Editing a nanobody against pyrophosphatase

Target, pyrophosphatase: MSEIEDGVAAVSDIYARRFEIERDSGWYLAKLTEELGELTAADLKCAGKGRPNGKSAENLKRALADEAADLFAHLLLFCRDREIDLQEAVRDKWLSYLSAAEQAD

Starting nanobody, numbered sequentially along the chain: QVQLVESGGGMVQPGGSLRLSCAASGFTFSKFDMSWVRRAPGKGPEWVSTIGHGGFSINYADSVKGRFTISRDNAKNTLYLQMNSLKPEDTALYYCAAIRESRGEEHWGQGTQVTVSS

Every structure and binding effect described here was predicted by computation, not measured.

1. Binder Gly54 to Arg in CDR2 and Glu101 to Ile in CDR3 made predicted binding much weaker than in the starting design, which remained the template. Gly54 had only grazed target Glu34, but Glu101 had lain against target Tyr15, formed a salt bridge with target Lys31 and hydrogen bonded to target His74. Isoleucine can make neither polar bond. The mutant had no reliable pose, so its contacts could not show which edit mattered.

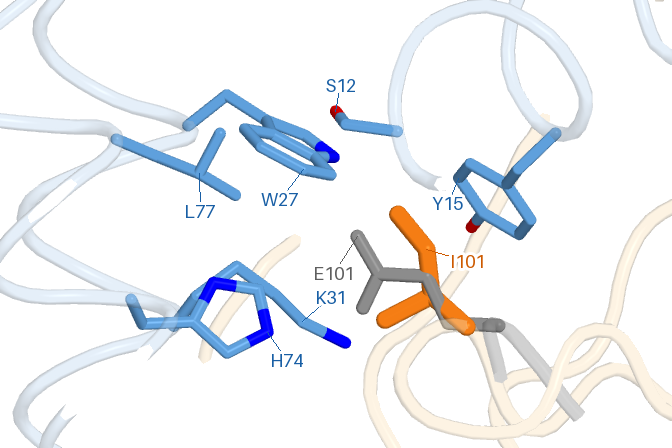
Glu101 to Ile, with the old side chain gray, the new one orange, and target residues including Tyr15, Lys31 and His74 blue. Only one of the repeated predictions is pictured each time, with dashes for its possible hydrogen bonds; the text goes by what most predictions agree on, which may be fewer bonds.

2. Gly54 to Arg alone was predicted to be harmful. The arginine rested on target Glu34 and made a backbone hydrogen bond to it, but binder Ser57 lost its packing against target Lys31. A side chain here may disturb how CDR2 sits. The larger loss in the first mutant suggested that Ile101 had added harm of its own.

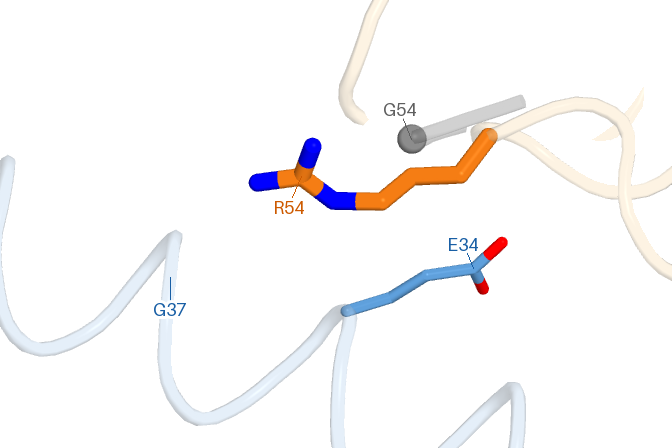
Gly54 to Arg beside target Glu34 and Gly37.

3. Glu101 to Met ranked worse than the template. Methionine lay against target Ser12 and Tyr15, and binder Ser102 gained a hydrogen bond to target Asp70. However, the bonds to target Lys31 and His74 disappeared, as did the packing of binder Ser57 on that lysine. Nonpolar contact apparently could not replace the carboxylate.

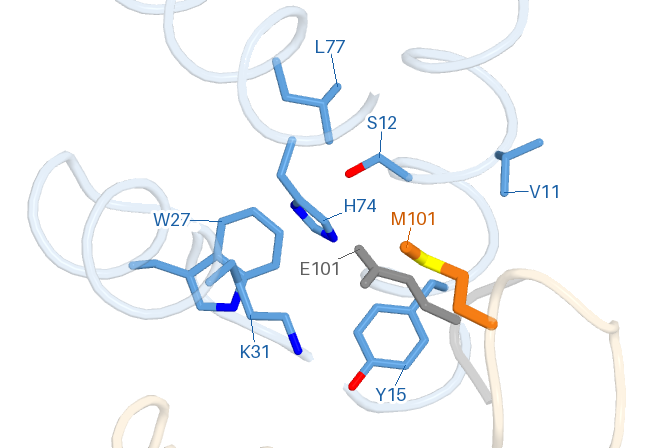
Glu101 to Met among target Ser12, Tyr15, Lys31 and His74.

4. With Ser57 to Thr in CDR2, predicted binding was reduced. Threonine kept the side-chain hydrogen bond to target Glu34 and added packing on target Trp27 and Ala30. Yet binder residues 55 and 57 both lost their backbone hydrogen bonds to Glu34, suggesting that the extra methyl group shifted the loop off this acidic anchor.

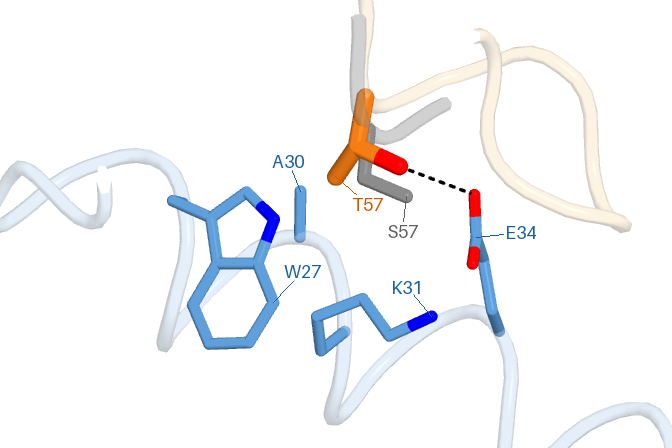
Ser57 to Thr near target Trp27, Ala30, Lys31 and Glu34.

5. Ser35 to Thr in CDR1, together with Gly54 to Pro, left the nanobody far less likely to bind, by the model. The old residues had only brushed target Phe19 and Glu34, respectively, and the mutant could not be placed with confidence. Proline may have restricted a turn that needs glycine's flexibility, though the edits were not separated.

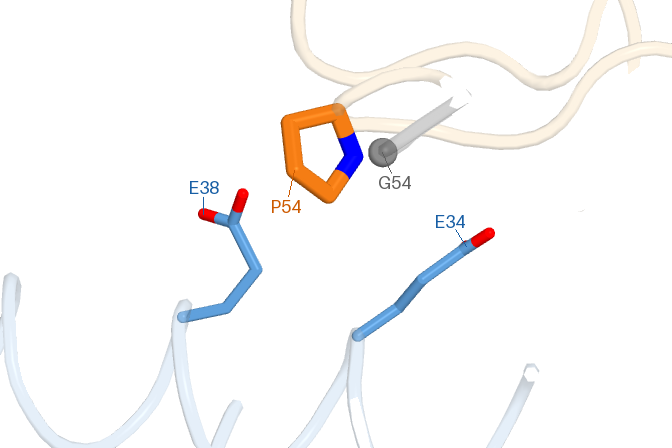
Gly54 to Pro next to target Glu34 and Glu38.

6. Phe56 to Val and Asn59 to Tyr, both in CDR2, gave weaker predicted binding. Phe56 had covered Ala30, Thr33 and Glu34 on a target helix, while Asn59 had hydrogen bonded to the backbone of target Glu22. Short, branched valine may cover that helix poorly, but without a dependable pose the loss could not be assigned to either edit.

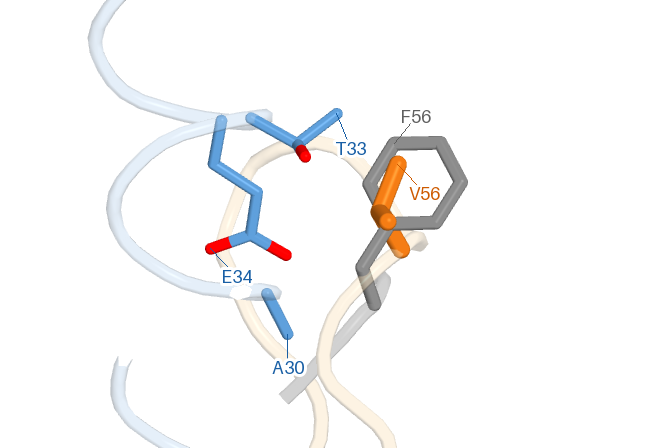
Phe56 to Val alongside target Ala30, Thr33 and Glu34.

7. His53 to Arg in CDR2, paired with Glu101 to Ile, ranked worse. His53 had lain against target Glu34 and Glu38 and hydrogen bonded to target Glu35. Arginine formed salt bridges with target Glu35, Glu38, Glu67 and Asp70, a plausible match for this acidic patch. Ile101 touched target Val11 and Tyr15 but lacked the bonds to target Lys31 and His74, a loss that may have outweighed the new bridges.

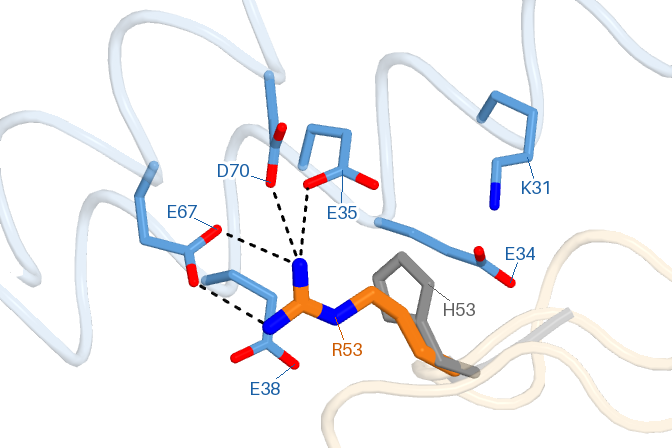
His53 to Arg amid target Glu35, Glu38, Glu67 and Asp70.

8. Phe56 to Ser, with Ser102 to Thr in CDR3, was predicted to be very harmful. No trustworthy pose emerged. Since Ser102 had made only glancing contact with target Val11, removing the large side chain from target Ala30, Thr33 and Glu34 seemed the likelier cause, although neither edit was tried alone.

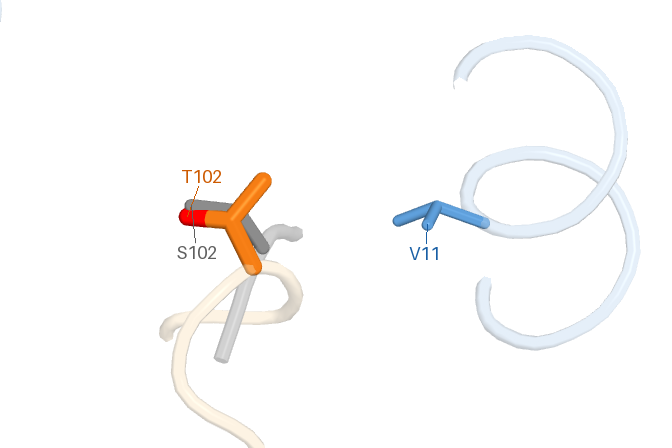
Ser102 to Thr near target Val11, with the mutant laid onto the template's pose.

9. After Asp33 to Lys in CDR1, predicted binding was greatly reduced. Asp33 had hydrogen bonded to target Tyr15 and formed a salt bridge with target Lys31, despite lying near the like charge of target Glu34. The mutant's placement was uncertain, but reversing the charge probably turned attraction to that lysine into repulsion.

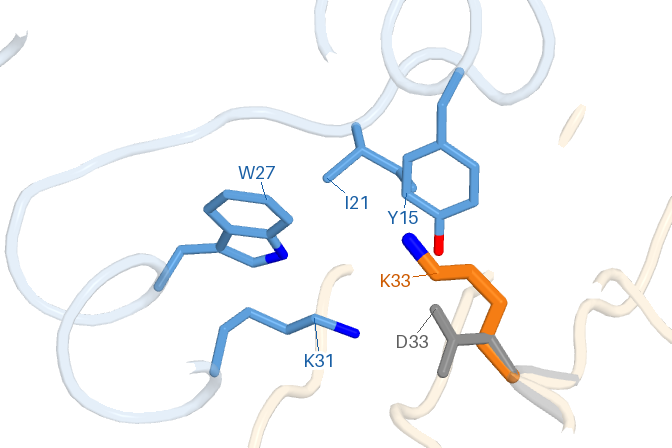
Asp33 to Lys, overlaid on the template's pose, with target Tyr15, Ile21, Trp27 and Lys31.

10. His53 to Ala ranked far worse, and the starting design was still the template. Alanine lacks both the ring that had rested on target Glu34 and Glu38 and the nitrogen that had bonded to target Glu35. The model found no convincing pose, suggesting that histidine helped seat CDR2 on the acidic helix.

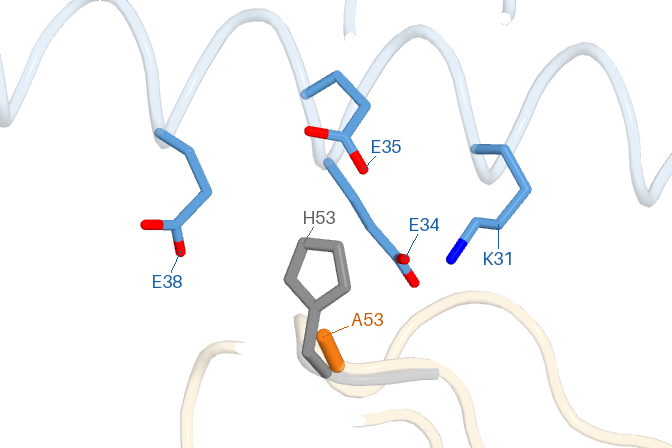
His53 to Ala facing target Glu34, Glu35 and Glu38.

11. Ile99 to Met in CDR3 improved predicted binding, and this mutant became the template. Both side chains lay against target Tyr15 and Phe19, but flexible, unbranched methionine may fit those aromatic rings more closely. Binder Glu101 also gained packing on target His74, while binder Trp47 lost its hydrogen bond to the backbone of target Phe19.

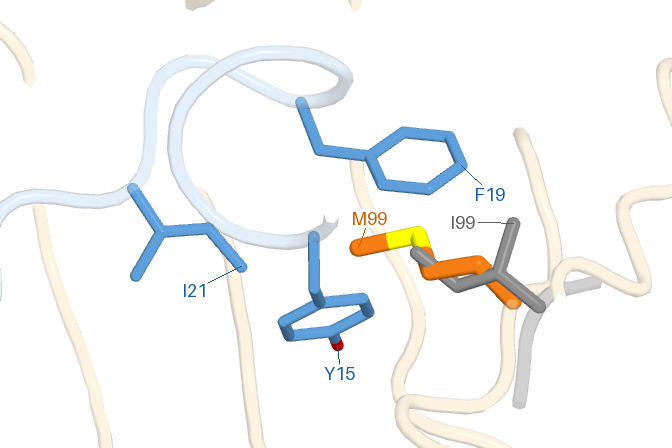
Ile99 to Met beside target Tyr15, Phe19 and Ile21.

12. Asn59 to Val, with Arg100 to Lys in CDR3, was predicted to be helpful, and both edits entered the template. Position 59 traded its hydrogen bond to the backbone of target Glu22 for nonpolar contact with target Trp27, while position 100 still only skimmed target Tyr15. In the binder framework, Trp47 gained contact with target Ile21 and Glu22, and Trp108 with target Phe19. Binder Phe56 came off target Thr33, and binder Glu106 off target Phe19. The contacts pointed toward valine as the cause, but no mutant isolated it.

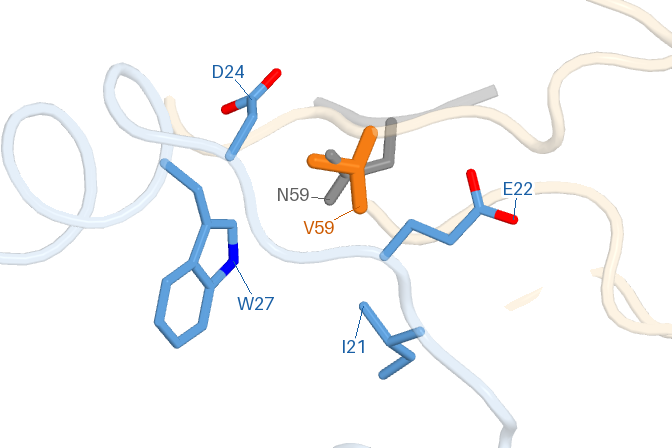
Asn59 to Val near target Ile21, Glu22, Asp24 and Trp27.

13. Glu101 to Arg and Ser102 to Thr made predicted binding much weaker. Arginine kept the packing on target Tyr15 and His74 and turned an unfavorable approach to target Glu35 into a salt bridge. It also lost the hydrogen bond to His74 and put a positive charge beside target Lys31, which probably mattered more. Thr102 lost the faint contact with target Val11, and its share of the outcome was unknown.

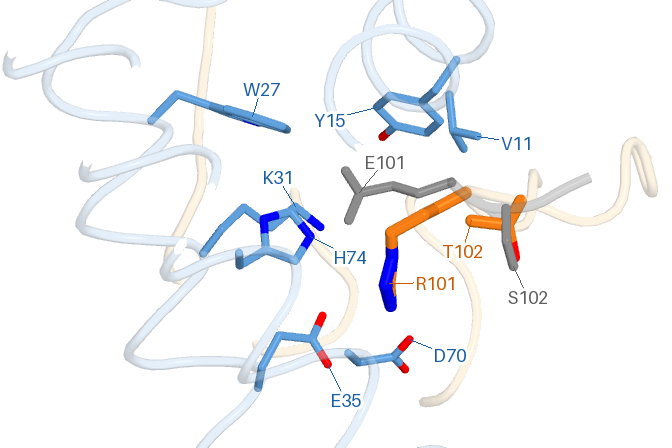
Glu101 to Arg and Ser102 to Thr with target Val11, Tyr15, Lys31, Glu35 and His74.

14. The mutant combining Gly52 to Lys in CDR2 with Arg103 to Ile in CDR3 was far less likely to bind, by the model. Gly52 had lightly touched target Lys31 and Glu34, whereas Arg103 had no stable target contact. Lysine may have crowded the interface and repelled target Lys31, but there was no reliable pose or single edit to check this.

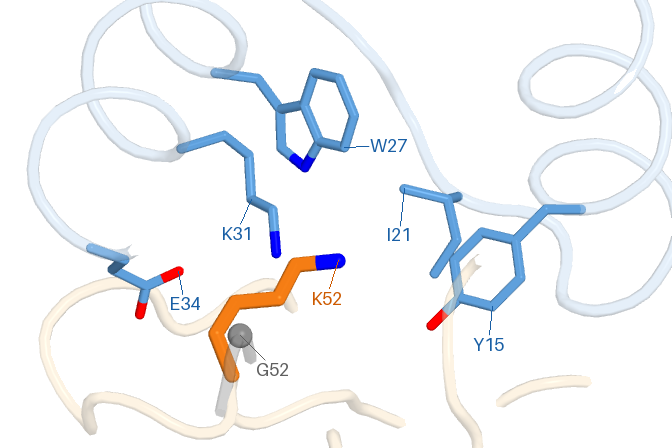
Gly52 to Lys among target Tyr15, Trp27, Lys31 and Glu34.

15. Glu101 to Tyr reduced predicted binding. Tyrosine hydrogen bonded to target Ser12 and made broad contact with target Ser12, Tyr15, Trp27 and His74. Like the other replacements here, it could not supply the salt bridge to target Lys31, and the hydrogen bond to His74 was gone too. Charge pairing again appeared to count for more than added surface.

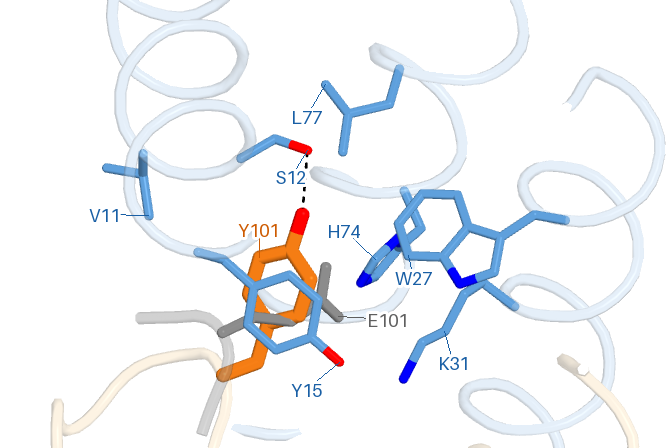
Glu101 to Tyr surrounded by target Ser12, Tyr15, Trp27, Lys31 and His74.

16. Thr50 to Trp in CDR2 was predicted to be harmful. Tryptophan kept threonine's contact with target Ile21, reached target Trp27 and hydrogen bonded to target Tyr15, and binder Glu106 regained target Phe19. However, binder Trp47 came away from target Ile21 and Glu22, and binder Ser57 from target Ala30. The large ring may have displaced its neighbors.

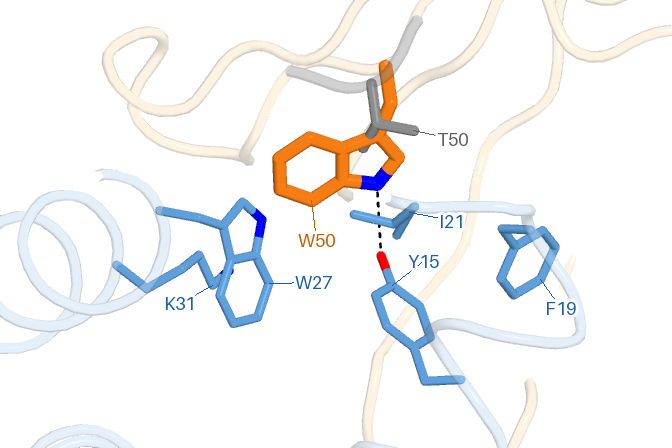
Thr50 to Trp next to target Tyr15, Phe19, Ile21 and Trp27.

17. His53 to Gly with Ser57 to Thr ranked far worse than the template. The old side chains had hydrogen bonded to target Glu35 and Glu34, respectively, and the new complex could not be modelled confidently. Threonine at 57 and a trimmed side chain at 53 had each ranked worse earlier, so both edits plausibly contributed.

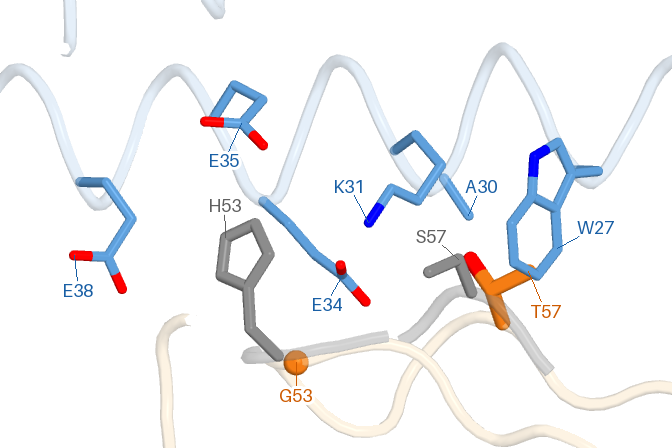
His53 to Gly and Ser57 to Thr along target Trp27, Lys31, Glu34, Glu35 and Glu38.

18. With Ser30 to Lys in CDR1 and Phe56 to Met, predicted binding was stronger, and both edits were kept. Methionine retained the packing and backbone hydrogen bond at target Glu34 and restored contact with target Thr33. Binder Asp33 also no longer sat close to the like charge of Glu34. Ser30 had brushed target Glu38, while Lys30 made no lasting contact, though its charge might suit that acidic region from a distance. Either edit or both could have been responsible.

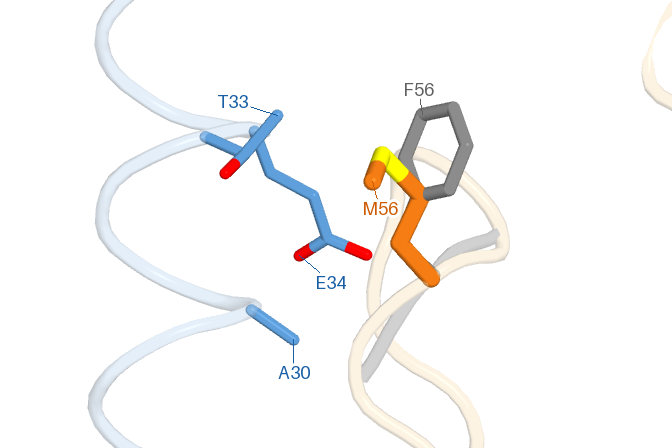
Phe56 to Met against target Ala30, Thr33 and Glu34.

This last mutant was the best design, with a confidently modelled interface and far stronger predicted binding than the start. It carried Ser30 to Lys, Phe56 to Met, Asn59 to Val, Ile99 to Met and Arg100 to Lys.

Final nanobody: QVQLVESGGGMVQPGGSLRLSCAASGFTFKKFDMSWVRRAPGKGPEWVSTIGHGGMSIVYADSVKGRFTISRDNAKNTLYLQMNSLKPEDTALYYCAAMKESRGEEHWGQGTQVTVSS

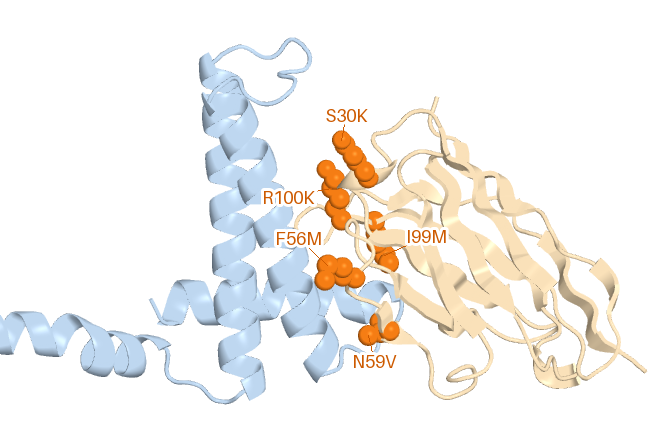
The whole final complex, with the target pale blue, the binder pale orange and the side chains that differ from the start as orange spheres.

The predictions favored a binder that meets target Lys31 with acidic side chains at positions 33 and 101, which also hydrogen bond to target Tyr15 and His74, respectively. Along the target's acidic helix they favored binder His53 against Glu35 and Glu38, and a CDR2 whose Gly55, residue 56 and Ser57 hydrogen bond to target Glu34. Salt bridges from binder Lys31 to target Glu38 and Glu67, and from binder Glu106 to target Arg18, persisted but were never tested by an edit.

For nonpolar contact, the predictions favored methionine at binder position 99 against target Tyr15 and Phe19, with binder Trp47 and Trp108 also meeting Phe19. On the evidence of paired edits only, they favored valine at 59 against target Trp27 and a long nonpolar side chain at 56. They disfavored replacing binder Glu101, reversing the charge at 33, trimming His53, and adding bulk at 50, 54, 57 and possibly 52. New contacts were generally a poor trade when they cost the bonds to target Lys31 or Glu34.